The starting design is a 121-residue nanobody, modelled with all three of its binding loops (CDRs) against an archaeal N-alpha-acetyltransferase 40. None of the binders here has been made or assayed, so every structure and every effect on binding is a prediction.

Target sequence: MKLHEALPKDFDFILKLTRQNMEKIVTKEWNADWEKDVEHNFVNMWKSQGEKKIIEVDNRSIGYVWFEQHPEKKEIFINSIQIVEQFQRNGLGTGVINWLLKEAMNRNLDFVRCVVQKNNLHAKKFFEKNKFEFIEETESGILVERKDMDINY

Starting nanobody sequence: EVQLVESGGGLVQPGGSLRLSCAASGRAFSTYNMGWFRQAPGKGRELVASISKDGDITYYPDSVEGRFTISRDNAKRMVYLQMNSLRAEDTAVYYCAASRTFFSPYYYDYWGQGTQVTVSS

Computed backbone of the complex, before any changes:
Amino acid sequence: MKLHEALPKDFDFILKLTRQNMEKIVTKEWNADWEKDVEHNFVNMWKSQGEKKIIEVDNRSIGYVWFEQHPEKKEIFINSIQIVEQFQRNGLGTGVINWLLKEAMNRNLDFVRCVVQKNNLHAKKFFEKNKFEFIEETESGILVERKDMDINY
Amino acid sequence: EVQLVESGGGLVQPGGSLRLSCAASGRAFSTYNMGWFRQAPGKGRELVASISKDGDITYYPDSVEGRFTISRDNAKRMVYLQMNSLRAEDTAVYYCAASRTFFSPYYYDYWGQGTQVTVSS
Repeated sequence: MKLHEALPKDFDFILKLTRQNMEKIVTKEWNADWEKDVEHNFVNMWKSQGEKKIIEVDNRSIGYVWFEQHPEKKEIFINSIQIVEQFQRNGLGTGVINWLLKEAMNRNLDFVRCVVQKNNLHAKKFFEKNKFEFIEETESGILVERKDMDINY
Repeated sequence: EVQLVESGGGLVQPGGSLRLSCAASGRAFSTYNMGWFRQAPGKGRELVASISKDGDITYYPDSVEGRFTISRDNAKRMVYLQMNSLRAEDTAVYYCAASRTFFSPYYYDYWGQGTQVTVSS
């Protein structure tokens, strides 16, 4: 598994994958229009914020991770992590979490955090398996956090 | 974990201008995307402006684009909404809101109490 910087040419893949994995979850929970409400916001924020990596296996793009560092909160914050369905359950998601934990340690940060949609059972199970704690439920989702930087396999 | 207080609302004539302010308290203001929403009587809340954490990306719906400008000052923990060329249909309670995620476009996590803007001759 390799991670490399996302380039403008990767954007169509990223958008399609995000829609495939998230559309039903987000539009059902908030009665929102994907293209007008969610995609528009995603496109705008993607252009200006954070670090974006393509997840590559065997020279194929199979996912991405989009994250930010926030020194004032001592955190890496995951905006989105998405993996193609056929490659889910292969330990690739755990591999990305381990990579982020290493990045957090290298940057002298104490936490990796994310907001998970309330009805996203797969994501809840994924973060629980990766030793994230459920910290706070808000209108936008559930804040999850990992403080322990020990890599799990 | 952030508290928001709006100010600067009032009565203004059509074509006039107002500047709304939103003061944030709490830690790490710079980790929040910020938005201004409005709610007229009998209507739902609508987003009228948003600004990214670092201030580089803004969004406006067609109804206010070119008339409204959002800005932020992270050092002072302030968000502003400059409203120009105001119209009667801009009459509403205006709310400042904060979120950490983009997947909830209309459901921000922290909200102010609102400030009334009335555009009337």

Residues are numbered sequentially along each chain, not by an antibody scheme. CDR1 lies against the target's His70, Glu72 and Lys73. CDR2 rests on the target helix bearing Asn44, Met45 and Ser48, and forms a salt bridge with the target's Glu68. CDR3 reaches from the target's helical Trp30, Asp37 and Phe42 across its strands to the loop at Ser140. All mutations are in the nanobody, and each variant is made from and compared with the working design, the best one so far.

What does arginine in place of Pro105 do to the strength of the complex? It is predicted to weaken it, and the starting design is kept. This CDR3 proline packs against the target's Asp37 and Val38. Arginine might seem a natural partner for the aspartate, but the variant cannot be placed on the target with confidence, so no contacts explain the loss.

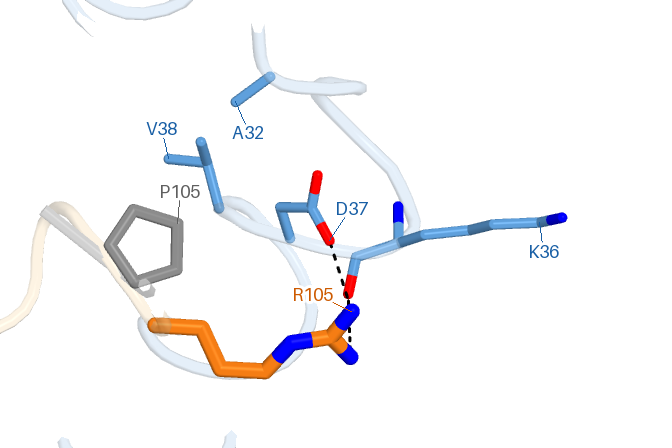
Arginine in place of Pro105 near target Asp37 and Val38, with the old side chain gray, the new one orange and target residues blue. Dashes in these pictures mark polar contacts in a single prediction; a bond that most other predictions lack is treated as absent in the text.

With methionine in place of Ser104 and phenylalanine in place of Tyr107, how well does the nanobody bind? Probably better than before, and both mutations enter the working design. In CDR3, Ser104 lies against target Trp30 and Ser140, whereas methionine only grazes target Asn41. Phe107, lacking tyrosine's hydroxyl, keeps the contact with Trp30 and adds the target's Gln117 and Ser140. The closer packing may help, but neither mutation can be credited alone.

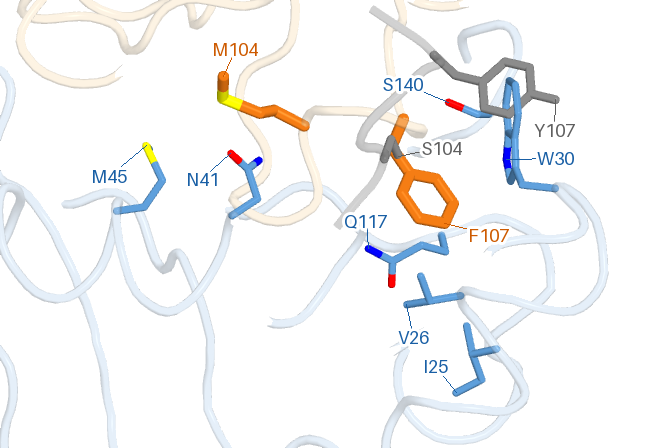
Methionine in place of Ser104 and phenylalanine in place of Tyr107, with target Trp30, Asn41, Gln117 and Ser140.

Does phenylalanine in place of Asp109 leave the nanobody binding better or worse than the working design? Far worse, by prediction, and it is dropped. This CDR3 aspartate hydrogen-bonds to target Thr138 and Ser140, which a phenyl ring cannot do. Losing those bonds is a plausible cause, though the variant has no reliable modelled arrangement to confirm it.

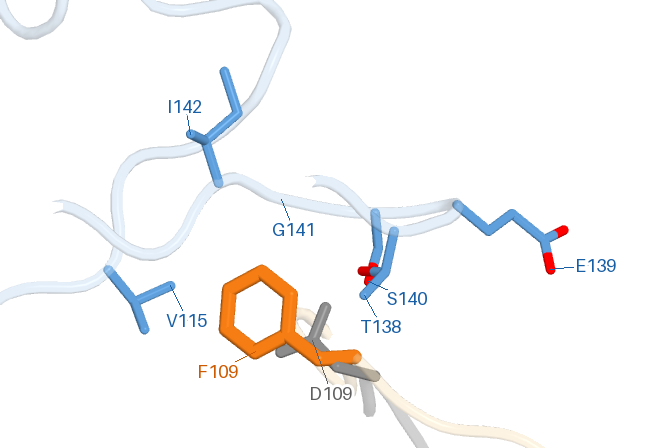
Phenylalanine in place of Asp109, beside target Thr138 and Ser140.

What happens to binding with alanine in place of Phe107? It likely goes up, and alanine is carried forward. The small side chain gives up target Gln117 but still touches Trp30 and Ser140 and now meets Glu139. Removing the ring probably lets CDR3 settle more comfortably against this part of the target.

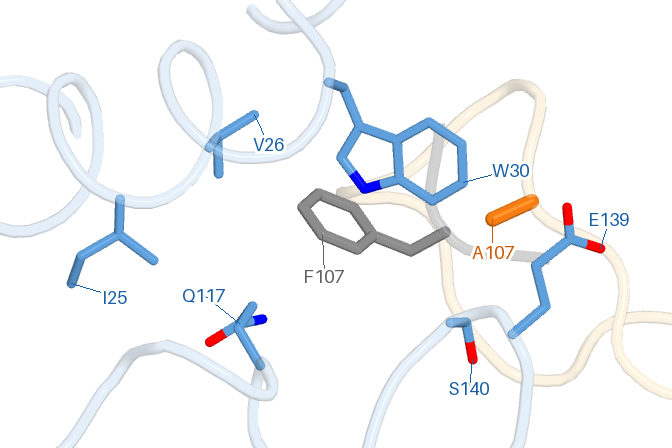
Alanine in place of Phe107, among target Trp30, Gln117, Glu139 and Ser140.

How does arginine in place of Lys53 affect the strength of the complex? Nothing notable is predicted, so lysine stays. Both long, positive side chains reach from CDR2 to form a salt bridge with target Glu68. Arginine adds a hydrogen bond to target Asn79 and a backbone hydrogen bond with Gln49 to no evident benefit, suggesting that the shared charge matters more.

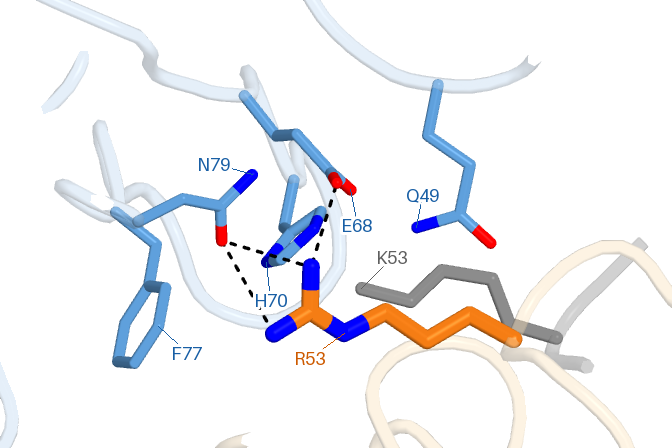
Arginine in place of Lys53, with target Gln49, Glu68 and Asn79.

After threonine goes in place of Ile57, how well does the nanobody bind? Probably better, and this becomes the working design. Isoleucine in CDR2 packs on target Asn44, Met45 and Ser48; threonine trades the Ser48 contact for Asn41. The nanobody's Asp54 also gains hydrogen bonds with target Ser48 and Gln49, so the smaller, more polar residue may help by letting the loop shift.

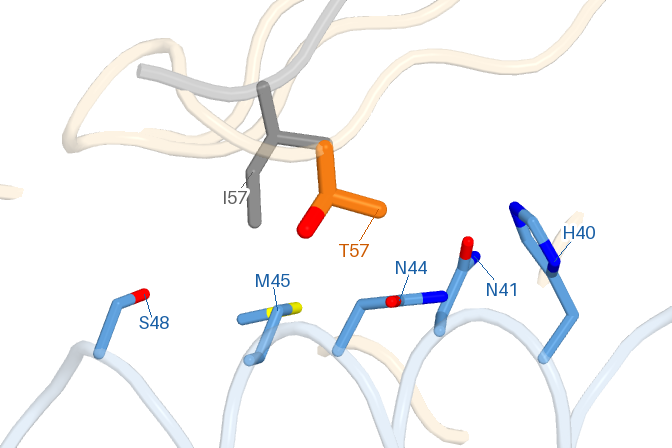
Threonine in place of Ile57, against target Asn41, Asn44, Met45 and Ser48.

Is binding better or worse with isoleucine in place of Thr57 and arginine in place of Pro105? Better, in the prediction, and both are carried forward. Ile57 recovers its earlier contacts, the nanobody's Asp54 loses its new hydrogen bonds, and Arg105 forms a salt bridge with target Asp37. Only Arg105 separates this variant from the working design before threonine, which it also surpasses, so arginine appears to help here. It hurt in the starting design; the intervening mutations at 104 and 107 may allow it to reach the aspartate.

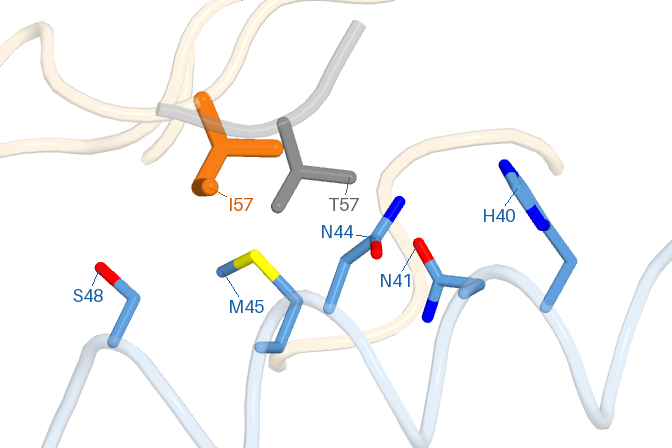
Isoleucine in place of Thr57, against target Asn44, Met45 and Ser48.

What happens to binding with leucine in place of Phe102? It likely goes down, so phenylalanine remains. This CDR3 ring sits in a largely hydrophobic pocket formed by target Phe42, Met45, Trp66 and Asn79. Leucine keeps the backbone hydrogen bond to target Asn41 but no longer reaches Phe42, and presumably fills the pocket less well.

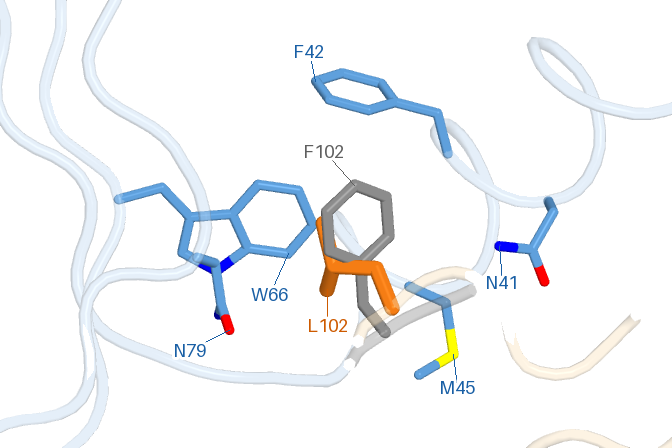
Leucine in place of Phe102, among target Phe42, Met45, Trp66 and Asn79.

What does serine in place of Lys53 do to the complex? It is predicted to weaken it greatly and is not kept. Serine hydrogen-bonds to target Gln49, but lysine's salt bridge with Glu68 and its hydrogen bond to His70 are gone. Since arginine was tolerated earlier, the position seems to need both reach and positive charge.

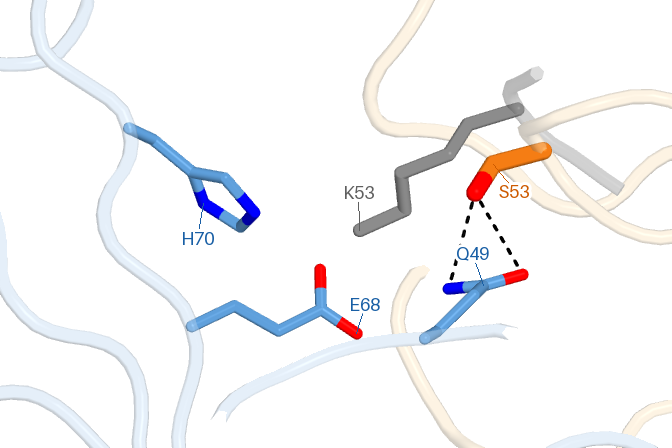
Serine in place of Lys53, with target Gln49, Glu68 and His70.

How well does the nanobody bind with arginine in place of both Lys53 and Tyr106? Probably much less well, and the working design stands. Arg53 keeps the salt bridge with target Glu68 but loses the His70 hydrogen bond. In CDR3, Tyr106 packs on target Trp30, Ala32 and Asp37 and hydrogen-bonds to the last; Arg106 pairs with Asp37 but leaves the other residues. Suspicion falls on 106, although Arg53 was tolerated alone only in an earlier design.

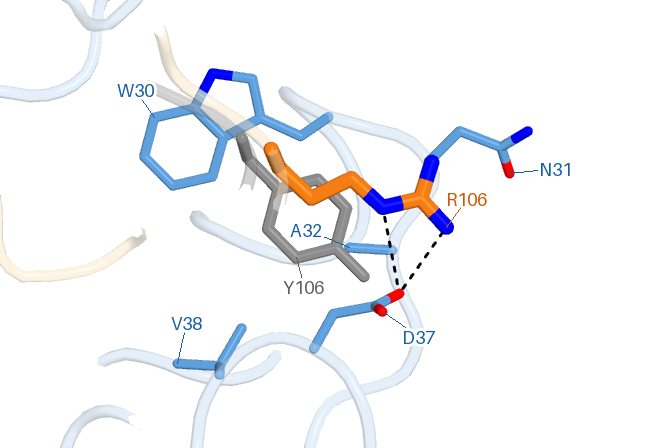
Arginine in place of Tyr106, near target Trp30, Ala32 and Asp37.

With tyrosine in place of Ala107, does the nanobody hold its target more or less tightly than the working design does? Far less tightly, the model predicts, and alanine stays. Tyrosine still touches target Trp30 but loses alanine's packing and backbone hydrogen bond with Ser140. As with phenylalanine, a bulky ring probably keeps the loop from nestling against the target.

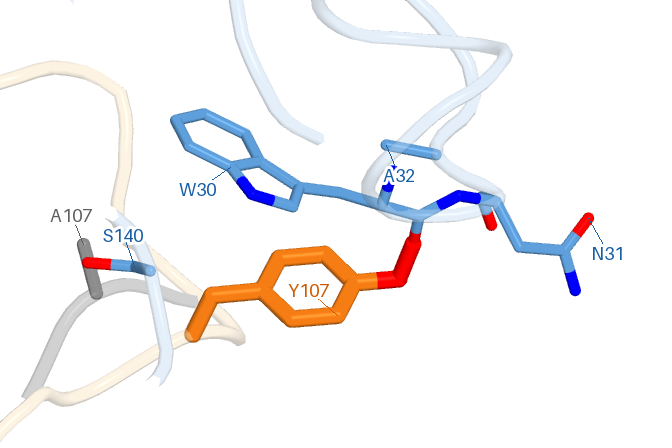
Tyrosine in place of Ala107, with target Trp30 and Ser140.

What becomes of binding with serine in place of Met104 and threonine in place of Tyr106? It likely falls steeply, so neither is retained. Ser104 touches target Trp30 but lacks the packing on Met45 and the backbone hydrogen bond to Asn41 that methionine now makes. Thr106 only brushes the surface tyrosine covers and loses the hydrogen bond to target Asp37. Either shorter side chain could be responsible.

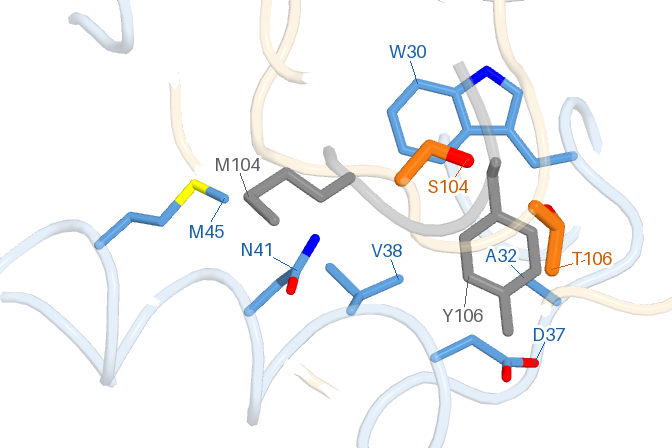
Serine in place of Met104 and threonine in place of Tyr106, with target Trp30, Asp37, Asn41 and Met45.

What do lysine in place of Ser30 and arginine in place of Tyr106 do to the strength of the complex? They are predicted to weaken it and are set aside. In CDR1, serine hydrogen-bonds to target Glu72, which lysine scarcely reaches despite its opposite charge. Arg106 this time keeps tyrosine's packing partners and forms a salt bridge with target Asp37. That pairing evidently brings no net gain here, but the two mutations cannot be separated.

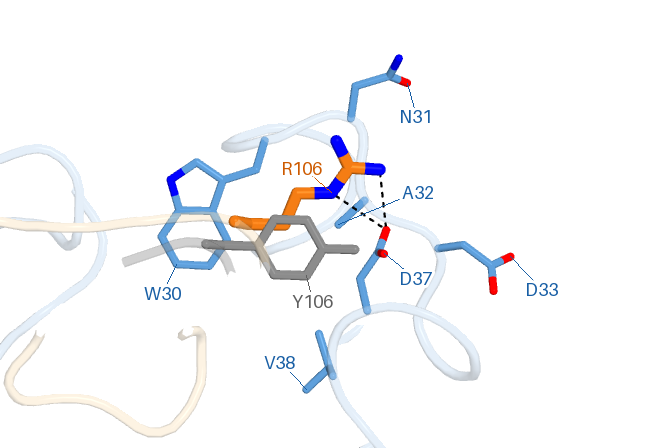
Arginine in place of Tyr106, beside target Trp30, Ala32 and Asp37.

With tyrosine in place of both Phe102 and Ala107, how well does the nanobody bind? Probably far less well, leaving the working design unchanged. Tyr102 preserves phenylalanine's pocket contacts, while Tyr107 loses target Trp30 and makes only glancing contact with Ser140. Tyr107 alone already brought a large predicted loss, so this says little about Tyr102.

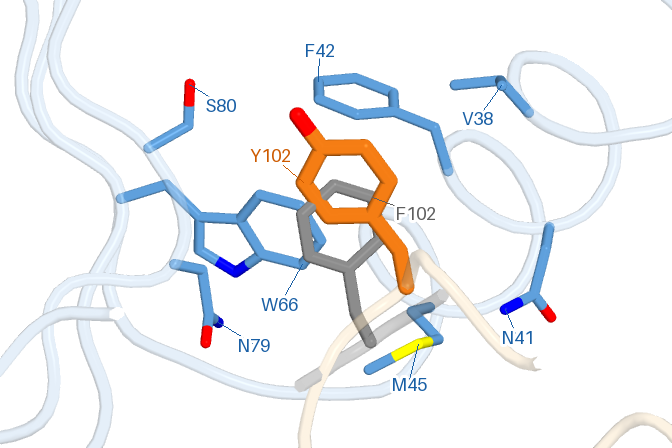
Tyrosine in place of Phe102, among target Phe42, Met45, Trp66 and Asn79.

Do histidine in place of Thr31 and glutamine in place of Tyr110 leave the nanobody binding better or worse than the working design? Much worse, as computed, and both are discarded. In CDR1, His31 still packs on target His70 but hydrogen-bonds to Glu72 instead of Lys73, while the nanobody's Arg27 and Ser30 lose their bonds to Glu72. At the end of CDR3, Gln110 loses tyrosine's hydrogen bond to target Glu136. Either disruption might account for the drop.

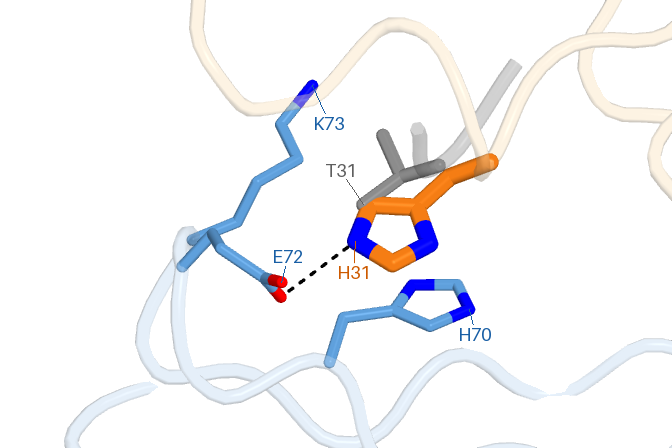
Histidine in place of Thr31, with target His70, Glu72 and Lys73.

What happens to binding with isoleucine in place of Ala28 and tyrosine in place of Phe102? It likely declines, and the pair is not adopted. Ile28 in CDR1 touches target Lys73 just as alanine does. Tyr102 stays in the pocket but loses the contact with target Asn79 and the backbone hydrogen bond to Asn41. Its hydroxyl may suit the greasy pocket poorly, though Ile28 could also contribute.

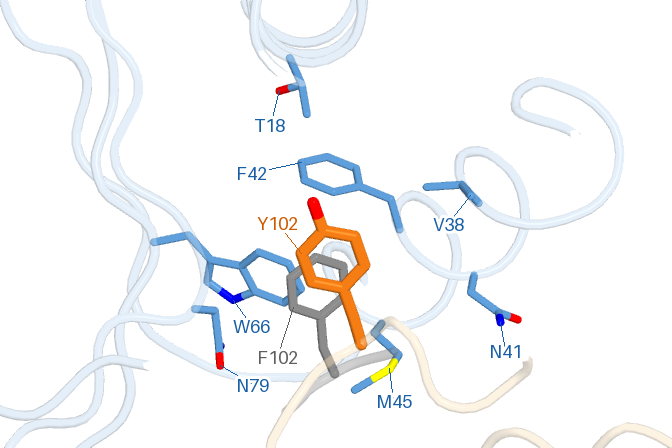
Tyrosine in place of Phe102, with target Asn41, Phe42, Trp66 and Asn79.

What do isoleucine in place of Phe103 and histidine in place of Arg105 do to the complex? Its predicted strength is about the same, and the working design is kept. In CDR3, Ile103 gives up phenylalanine's packing on target Trp30 and just skims Asn41. His105 exchanges the salt bridge for a hydrogen bond to the backbone of target Asp37 and packs on His40 and Asn41 as well. Gains and losses may cancel.

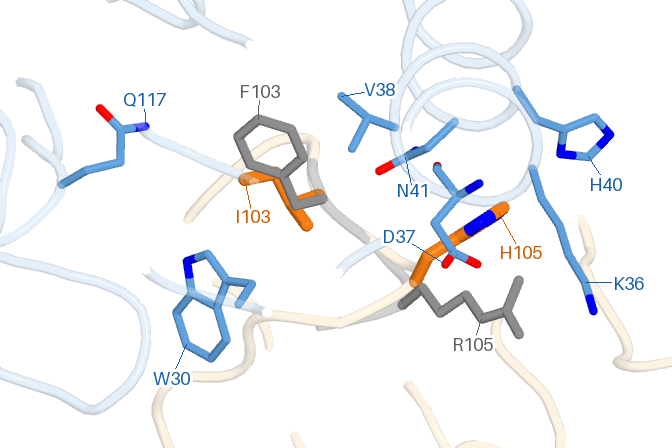
Isoleucine in place of Phe103 and histidine in place of Arg105, with target Trp30, Asp37, His40 and Asn41.

After arginine goes in place of Ala28 and leucine in place of Phe103, how well does the nanobody bind? Probably far less well, and neither is kept. Ala28 touches target Lys73, which could repel arginine, and leucine removes the ring that meets target Trp30. The modelled complex is too uncertain to support either explanation.

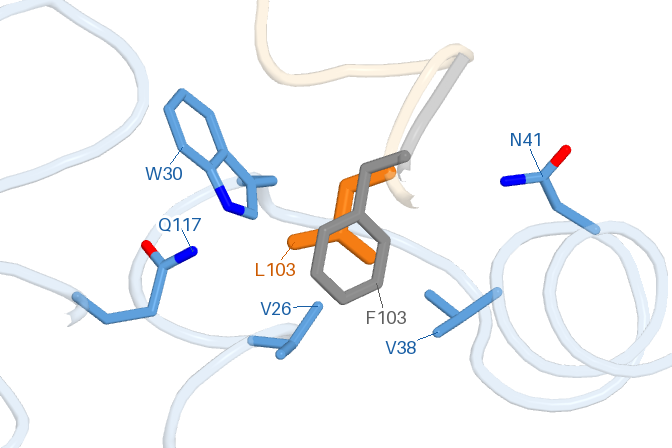
Leucine in place of Phe103, near target Val26, Trp30 and Asn41.

The best design overall has methionine in place of Ser104, arginine in place of Pro105 and alanine in place of Tyr107. It is predicted to bind far better than the starting design, and its interface is modelled with confidence.

Final nanobody sequence: EVQLVESGGGLVQPGGSLRLSCAASGRAFSTYNMGWFRQAPGKGRELVASISKDGDITYYPDSVEGRFTISRDNAKRMVYLQMNSLRAEDTAVYYCAASRTFFMRYAYDYWGQGTQVTVSS

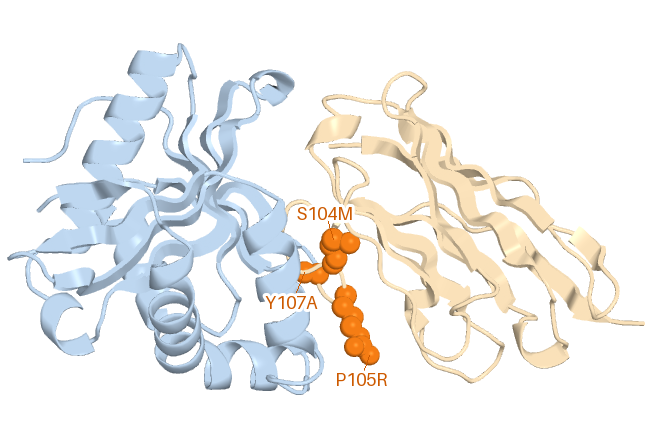
The whole final complex, with the target pale blue, the nanobody pale orange and side chains that differ from the start as orange spheres.

The predictions favor a binder with phenylalanine at 102 filling the target's Phe42, Met45 and Trp66 pocket, a long positive side chain at 53 for target Glu68, and aspartate at 109 for target Thr138 and Ser140. They favor a small residue at 107, near target Trp30 and Ser140, and arginine at 105 facing target Asp37 once Met104 and Ala107 are present. Position 57 accepts isoleucine or threonine against the target helix.

Paired mutations give more tentative support to methionine at 104 against target Met45, tyrosine at 106 across target Trp30 and Asp37, tyrosine at 110 for target Glu136, and small polar residues at 30 and 31 beside target Glu72 and Lys73. The predictions argue against aromatic bulk at 107 or 109, shortening the side chain at 53 or 102, and assuming that a positive charge will help simply because an acidic target residue lies nearby.